# A nanobody against a Sphingomonadaceae RES domain-containing protein

An arginine stood among the small and hydrophobic side chains of a β-sheet on the target, a RES domain-containing protein from Sphingomonadaceae. The nanobody was modelled across this sheet and its neighbouring loops. All structures and binding effects described here were computed predictions, and none should be taken as an experimental result.

Target sequence: MTWTTIRLELARTPAFPNGSAARSYVMRLPIAPDGRIDEQEYRHHPEYATVRRFWPNEPDQHGHLLRTAEGWTLSYAPHDPSFRIEATMIRSGSHLMLIEPDGQALPFEVKAIAA

Starting nanobody: QVQLQESGGGLVQAGGSLRLSCAASGSISVIYFMGWYRQAPGKQRELVAAISRDGRTEYANSVKGRFTISRDNAANTVYLQMNSLKPEDTAVYYCNVQADDTGGYYNKYWGQGTQVTVSS

Predicted complex (target, then binder):
Amino acid sequence: MTWTTIRLELARTPAFPNGSAARSYVMRLPIAPDGRIDEQEYRHHPEYATVRRFWPNEPDQHGHLLRTAEGWTLSYAPHDPSFRIEATMIRSGSHLMLIEPDGQALPFEVKAIAA
Amino acid sequence: QVQLQESGGGLVQAGGSLRLSCAASGSISVIYFMGWYRQAPGKQRELVAAISRDGRTEYANSVKGRFTISRDNAANTVYLQMNSLKPEDTAVYYCNVQADDTGGYYNKYWGQGTQVTVSS
């Protein structure tokens, strides 16, 4: 079993020229040896695919990652923000784009991967 | 179990300096983030300064140029050097650590808070 904890931190943006470790996500996903998300293992235990969001001056959020036709979306109760994971491989140093509910895309860097 | 111990607060005259410290102890595997928040009476808690695992720093606009955050990775300790203190800096200061414990679980940990009071 390869259920893996993945920490993302906000990468460089105009507002944060050096990125921001205070703006982060911690996800749990089943990762195959090649770095891709193991969708078969996900289907066996979709409840294990969790996401936690940490943003300064905002309450922490906890939710689940859902597989959809467009990719992976975050689900936090009925008023959830959503995003799409654009990378096909999850490795330290990789970047993922998150699309906020208002349509803004924010870059995140994979800072840690732990089984 | 991860525990945070803050120290260094107190009463200081405006224009003075204080150095806060926060030591993380317990079953820690990796510390990703160390930071300082503050909460003044009647206000919400706000981020003051943060430092990432690789040493990148971030500051609230109200403290830039006056406060410096640093960390000692060997001691799992974060410091906040606060210079040119103003009465507006009066608050309880909270250490915040985001870390994996030795069981592999990621969590966000808070200190008990240390009072900083700046008299005019």

Numbering runs sequentially along each chain, without an antibody scheme. That arginine, the target's R7, met the binder's Y32 in CDR1 and Q98 and Y106 in CDR3. CDR2 faced the target's N18–R23 stretch, while framework L47 lay against the target's P56. Each mutant was built on and compared with the baseline, the best design up to that point.

## The CDR loops around the site

Computationally, the binder carrying D100->N bound less well than the baseline. This CDR3 aspartate had no steady contact with the target, yet the amide version could not be placed reliably. The contacts did not explain the loss.

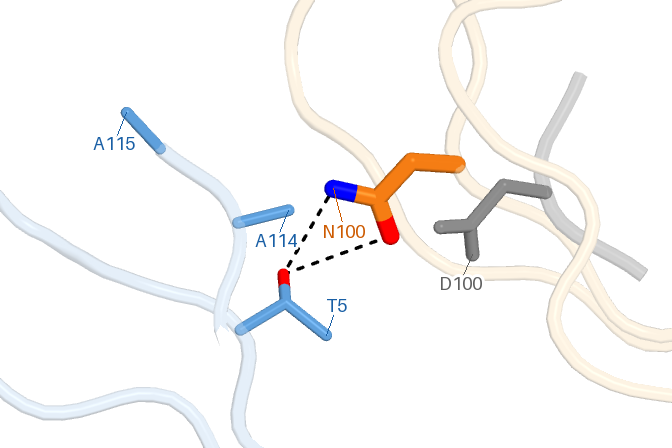
D100->N near target T5, A114 and A115, with the old side chain gray, the new one orange and target residues blue. Here and below, any dashes link polar atoms that lie close in one sampled model; the text goes by what most predictions agree on, which may be fewer bonds.

Binding was evaluated for F33->W, which was predicted to hurt it badly. In CDR1, F33 had rested on the target's A21 and A22, and the mutant had no dependable binding geometry. The larger indole probably lacked room against this loop.

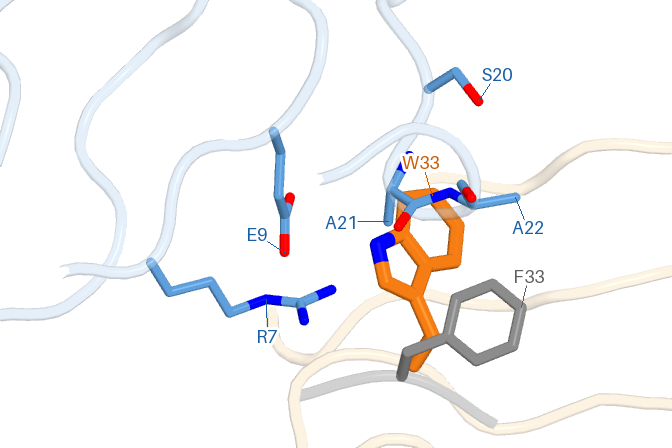
F33->W overlaid on the earlier pose, with target R7, A21 and A22.

For E58->W + Y106->E, the model expected binding to fall sharply. E58 in CDR2 had formed a hydrogen bond to the target's S20 and a salt bridge to R23. Y106 had covered the target's V26, R52 and F54 and hydrogen-bonded to R7. Charge and aromatic bulk were both lost where they had partners, and with no reliable complex their effects could not be separated.

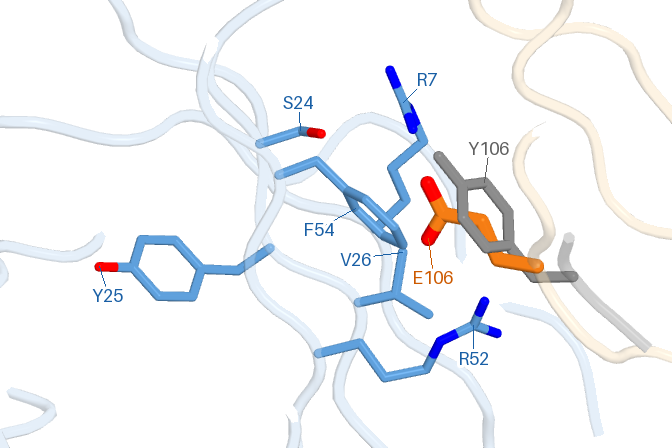
Y106->E overlaid on the earlier pose, with target R7, V26, R52 and F54.

The binder was changed by R56->E, with no net effect on predicted binding. This CDR2 arginine had paired with the target's E9 and hydrogen-bonded to the N18 backbone, but it also sat near the like charge of K111. Glutamate simply leaned on N18. Attraction and repulsion may have roughly cancelled for the arginine.

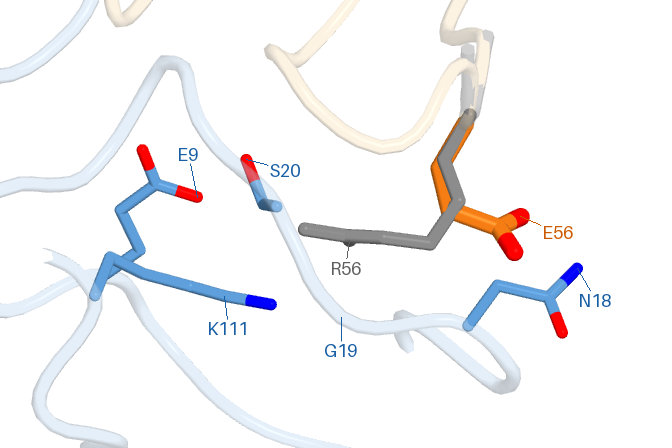
R56->E beside target E9, N18 and K111.

Computationally, Y106->F bound more favorably than the baseline and replaced it. The ring stayed on the target's V26, R52 and F54, although the hydrogen bonds to R7 and the R52 backbone dropped out. A hydroxyl is costly to strip of water, and I suspect its bond to R7 did not repay that cost on this partly greasy surface.

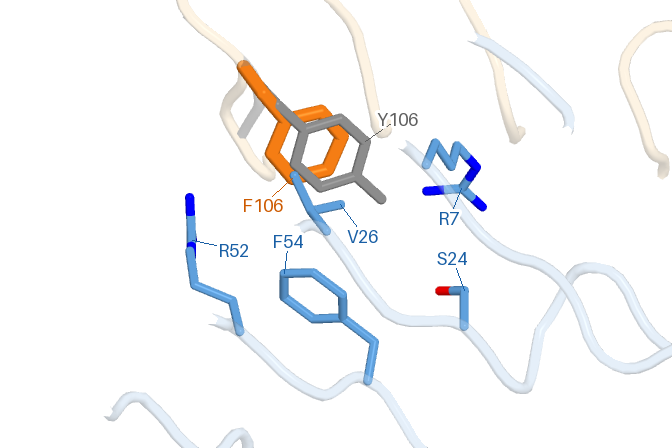
Y106->F among target R7, V26, R52 and F54.

## CDR2 and the N18–R23 stretch

Evaluation of R56->Y + E58->T showed a large predicted loss of binding, and no trustworthy pose. Tyrosine replaced the arginine that reached the target's N18 backbone, while threonine removed the carboxylate serving S20 and R23. Since position 56 had tolerated charge reversal, position 58 was the likelier culprit, though the pair could not prove it.

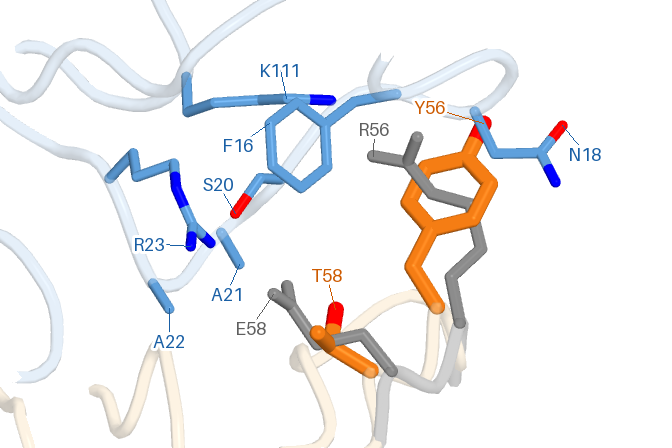
R56->Y + E58->T overlaid on the earlier pose, with target N18, S20, R23 and K111.

With E58->D, binding was expected to fall. Aspartate kept the bonds to the target's S20 and R23 and pressed closer to S20, while the binder's R56 picked up a salt bridge to the target's E109. The contacts alone did not account for the decline, but a side chain one methylene shorter may have reached its partners with poorer geometry.

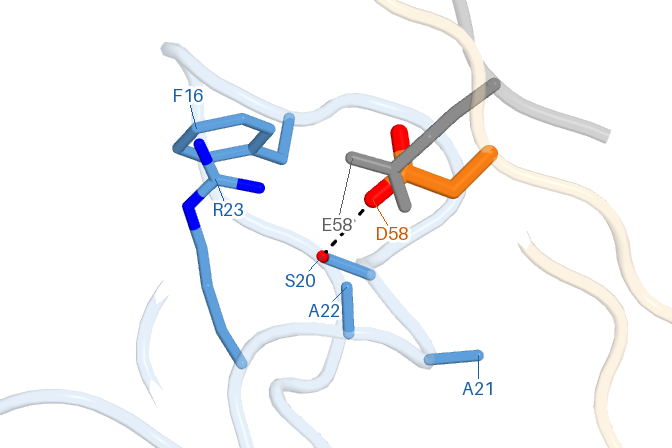
E58->D beside target S20 and R23.

## The sheet around R7 and R52

The substitution Y32->F enhanced predicted binding, and the baseline now carried both F32 and F106. The CDR1 ring still lay against the target's R7 and A112, so the differences were in its neighbours. The binder's Q98 settled against R7, and F106 shifted from the side chains of the target's R52 and F54 toward T5 and I6. Removing the hydroxyl apparently let CDR3 seat differently on the sheet.

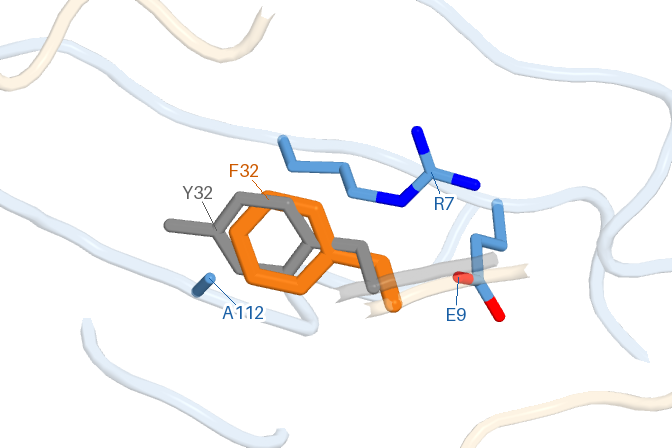
Y32->F beside target R7, E9 and A112.

In the calculations, D100->E + F106->S bound far less well than the baseline. Either acid at position 100 only grazed the target's A114. F106, however, had spanned the target's T5, I6, R7, V26, A112 and A114, whereas serine retained only V26 and a backbone hydrogen bond to R52. The missing ring was the likely cause, although it was not tested alone.

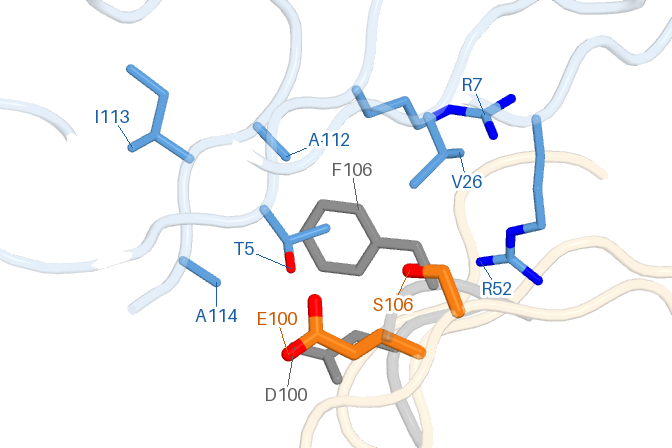
D100->E + F106->S with target T5, R7, V26, R52, A112 and A114.

Binding was assessed for N107->E, which hurt it in the model. A hydrogen bond from this CDR3 position to the target's R52 became a salt bridge, ostensibly an upgrade. Perhaps the ion pair returned less than it cost to desolvate the new carboxylate.

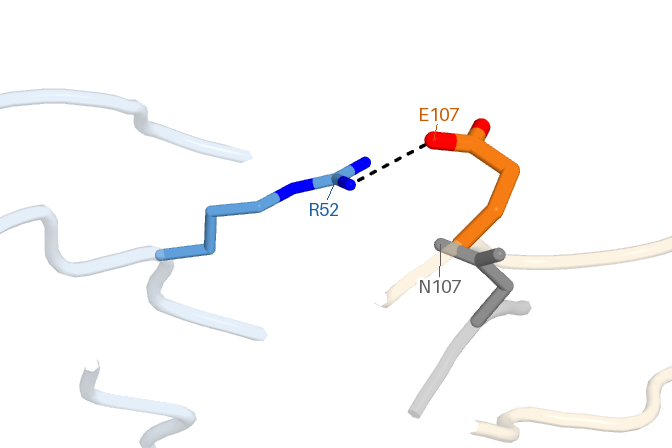
N107->E next to target R52.

For the reversion F106->Y, the model expected a steep fall in binding and could not settle on a pose. Tyrosine had been accommodated in the starting design, but with F32 present, the ring at 106 occupied a different spot, between the target's T5–R7 strand, V26 and A112. That spot seemingly had little tolerance for a hydroxyl.

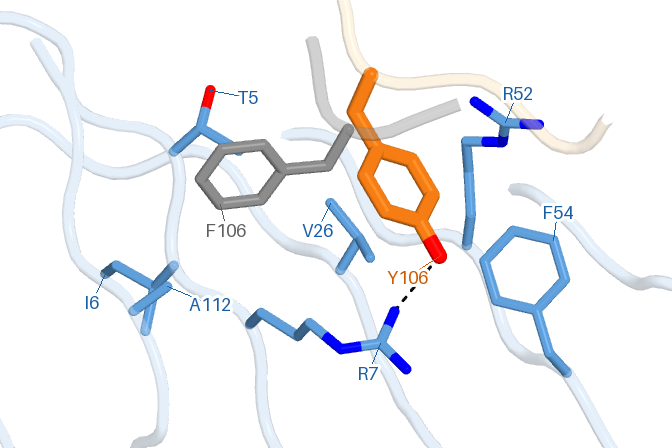
F106->Y among target T5, I6, R7, V26 and A112.

## The flanks of the sheet

The binder was changed by S52->L + K108->F, and severe impairment was predicted, with no reliable placement. S52 in CDR2 had just brushed the target's A21, while K108 in CDR3 had lain along the target's F54 and paired with D60. Phenylalanine could not keep that salt bridge, and leucine may have crowded A21. Either could have been responsible.

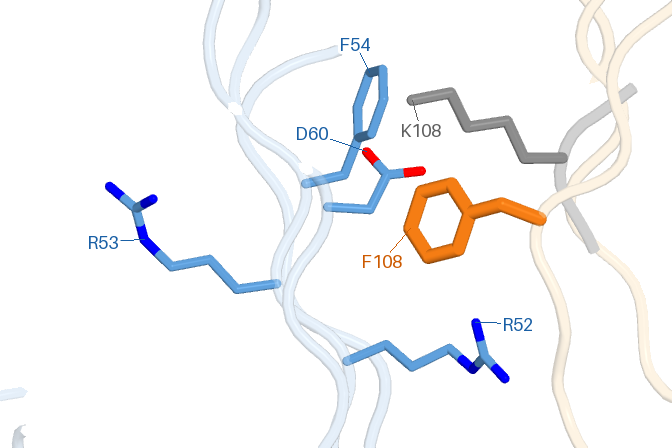
K108->F near target R52, F54 and D60.

Computationally, R56->N + F106->Y compared very unfavorably with the baseline. N56 gave up the arginine's bonds and hardly reached the target's N18. Y106 kept the target's R7, V26 and R52 backbone but left T5, I6, A112 and A114. The binder's Q98 also stopped resting on R7, and N107 lost its bond to R52. New contacts from the binder's D54 to the target's K111 and from E58 to F16 did not compensate. Tyrosine alone had already caused a large drop, so little could be inferred about N56.

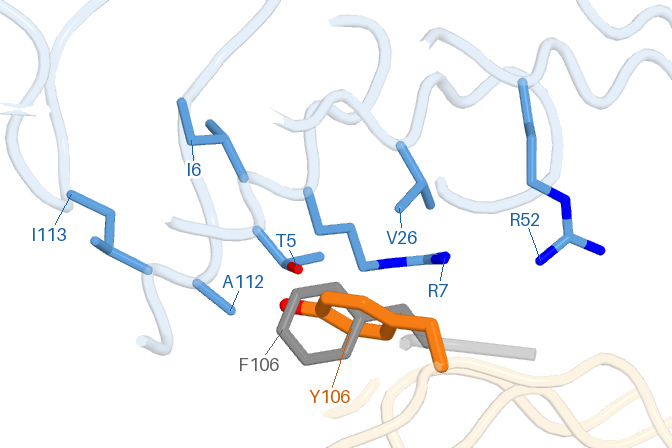
F106->Y with target T5, I6, R7, V26, R52 and A112.

## The surface around A21

When E58->S was evaluated, predicted binding suffered greatly and the pose became uncertain. Serine was uncharged and probably too short to reproduce glutamate's links to the target's S20 and R23. This single substitution suggested that losing E58 could have been enough to sink the earlier pairs that removed it.

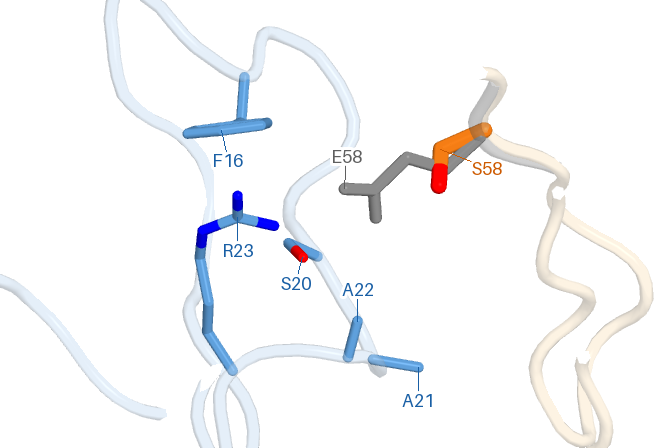
E58->S overlaid on the earlier pose, with target S20 and R23.

For S52->V + Y105->W, binding was expected to drop markedly, and no credible complex emerged. S52 had only skimmed the target's A21, and Y105 in CDR3 had no persistent partner, so lost contacts offered no explanation. Both mutants enlarging position 52 fared poorly, hinting at limited space, but each carried a second substitution.

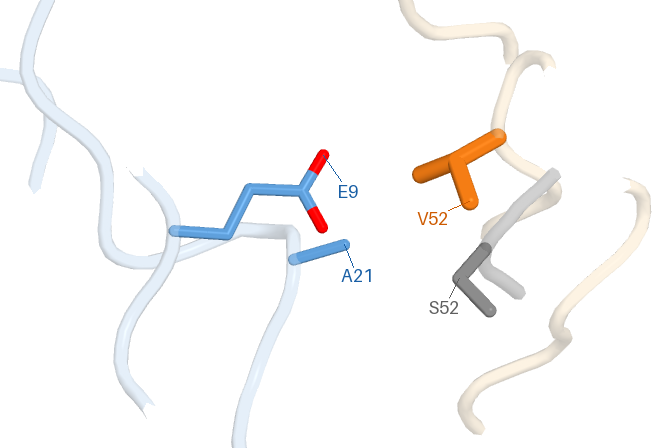
S52->V near target E9 and A21.

Introducing F33->V + D100->W had no net effect on modelled binding, and the baseline stayed. Valine kept the target's A21 but lost A22. Tryptophan spread over the target's T5, A112, I113 and A114, while the binder's F106 left T5, I6 and A112 and regained F54. The indole seemed largely to take over surface that was already covered.

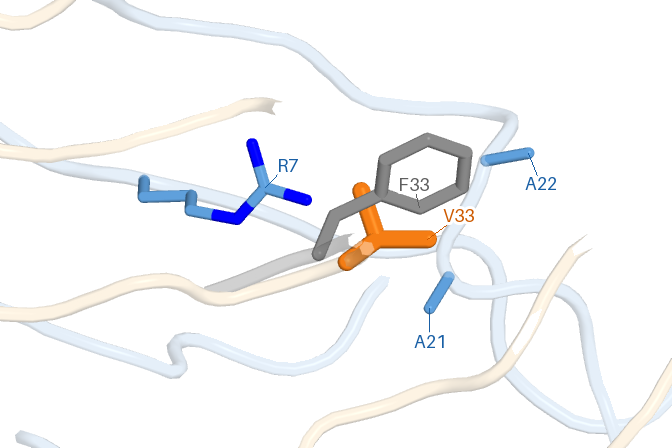
F33->V beside target R7, A21 and A22.

Computationally, the binder carrying R56->K bound comparably to the baseline, which was retained. Lysine made only glancing contact with the target's N18, without the E9 salt bridge or the close approach to K111, and the binder's Q98 eased off R7. As with glutamate, the arginine's bonds appeared dispensable.

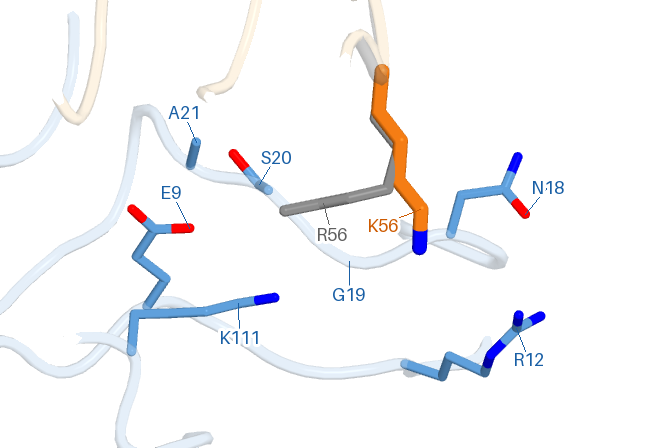
R56->K near target E9, N18 and K111.

Binding was evaluated for F33->N + R56->N, which was predicted to help, and both entered the baseline. N33 contacted the target's A21 but no longer A22. N56 scarcely met the target's N18, shedding both the attraction to E9 and the repulsion from K111. Meanwhile the binder's Q98 gained contact with the target's F54. Smaller neutral side chains may have let the nanobody settle better, but neither substitution was isolated.

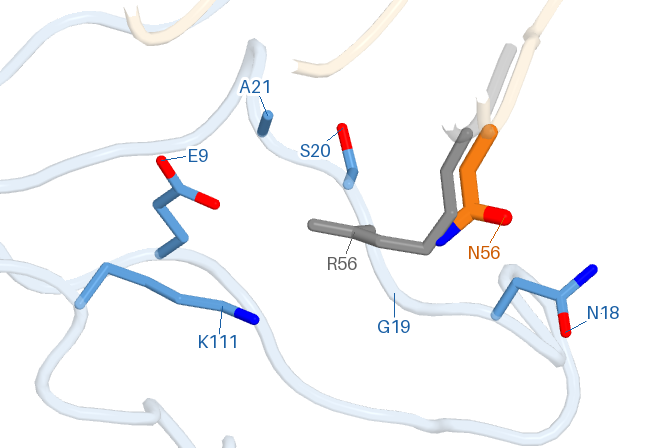
R56->N near target E9, N18 and K111.

For E58->D in this new background, the model again expected binding to fall. Aspartate held the salt bridge to the target's R23 but lost the hydrogen bond to S20, and closer contact between the binder's N56 and the target's N18 did not make up for it. Both aspartate mutants suggested that reach mattered as well as charge.

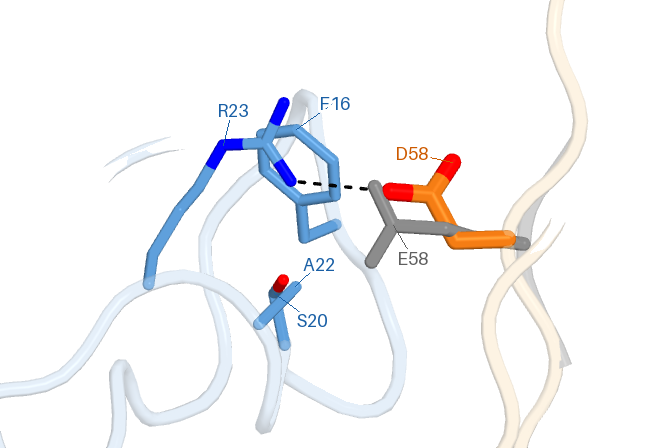
E58->D with target F16, S20 and R23.

## The complete interface

The best design overall carried Y32->F + F33->N + R56->N + Y106->F. It was predicted to bind far better than the starting nanobody, with a confidently modelled interface.

Final nanobody: QVQLQESGGGLVQAGGSLRLSCAASGSISVIFNMGWYRQAPGKQRELVAAISRDGNTEYANSVKGRFTISRDNAANTVYLQMNSLKPEDTAVYYCNVQADDTGGYFNKYWGQGTQVTVSS

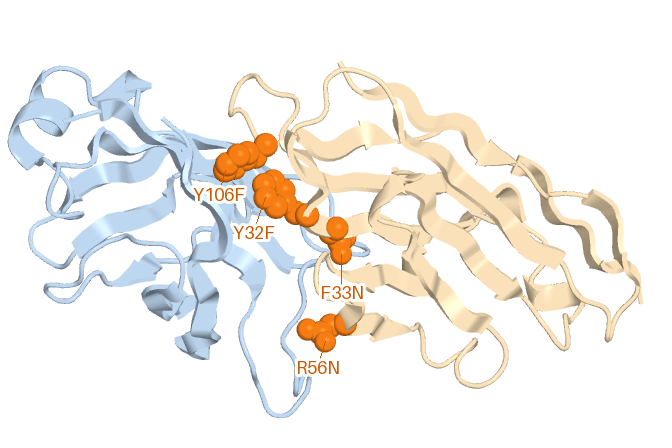
The whole final complex, with the target pale blue, the binder pale orange and side chains that differ from the start as orange spheres.

The predictions favored hydroxyl-free aromatic rings on the target's sheet: binder F32 against R7 and A112, and F106 across T5–R7, V26, A112 and A114. They also favored glutamate at binder position 58, long enough to serve both S20 and R23 of the target. Neutral N107 was preferred to an acid opposite the target's R52. The binder's Q98 hydrogen-bonded to the target's R7 and S24, K108 met F54 and D60, and L47 met P56 and the N57 backbone, though none of these three was varied alone.

Binder positions 33 and 56 did best as a pair of asparagines, and position 56 had no apparent need for a positive charge. The predictions argued against tryptophan at 33, tyrosine at 106, asparagine at 100 and any shortening or neutralizing of E58. More tentatively, they disfavored bulk at 52 and the loss of K108. On this surface, well-seated rings and a glutamate of the right reach appeared to count for more than additional salt bridges.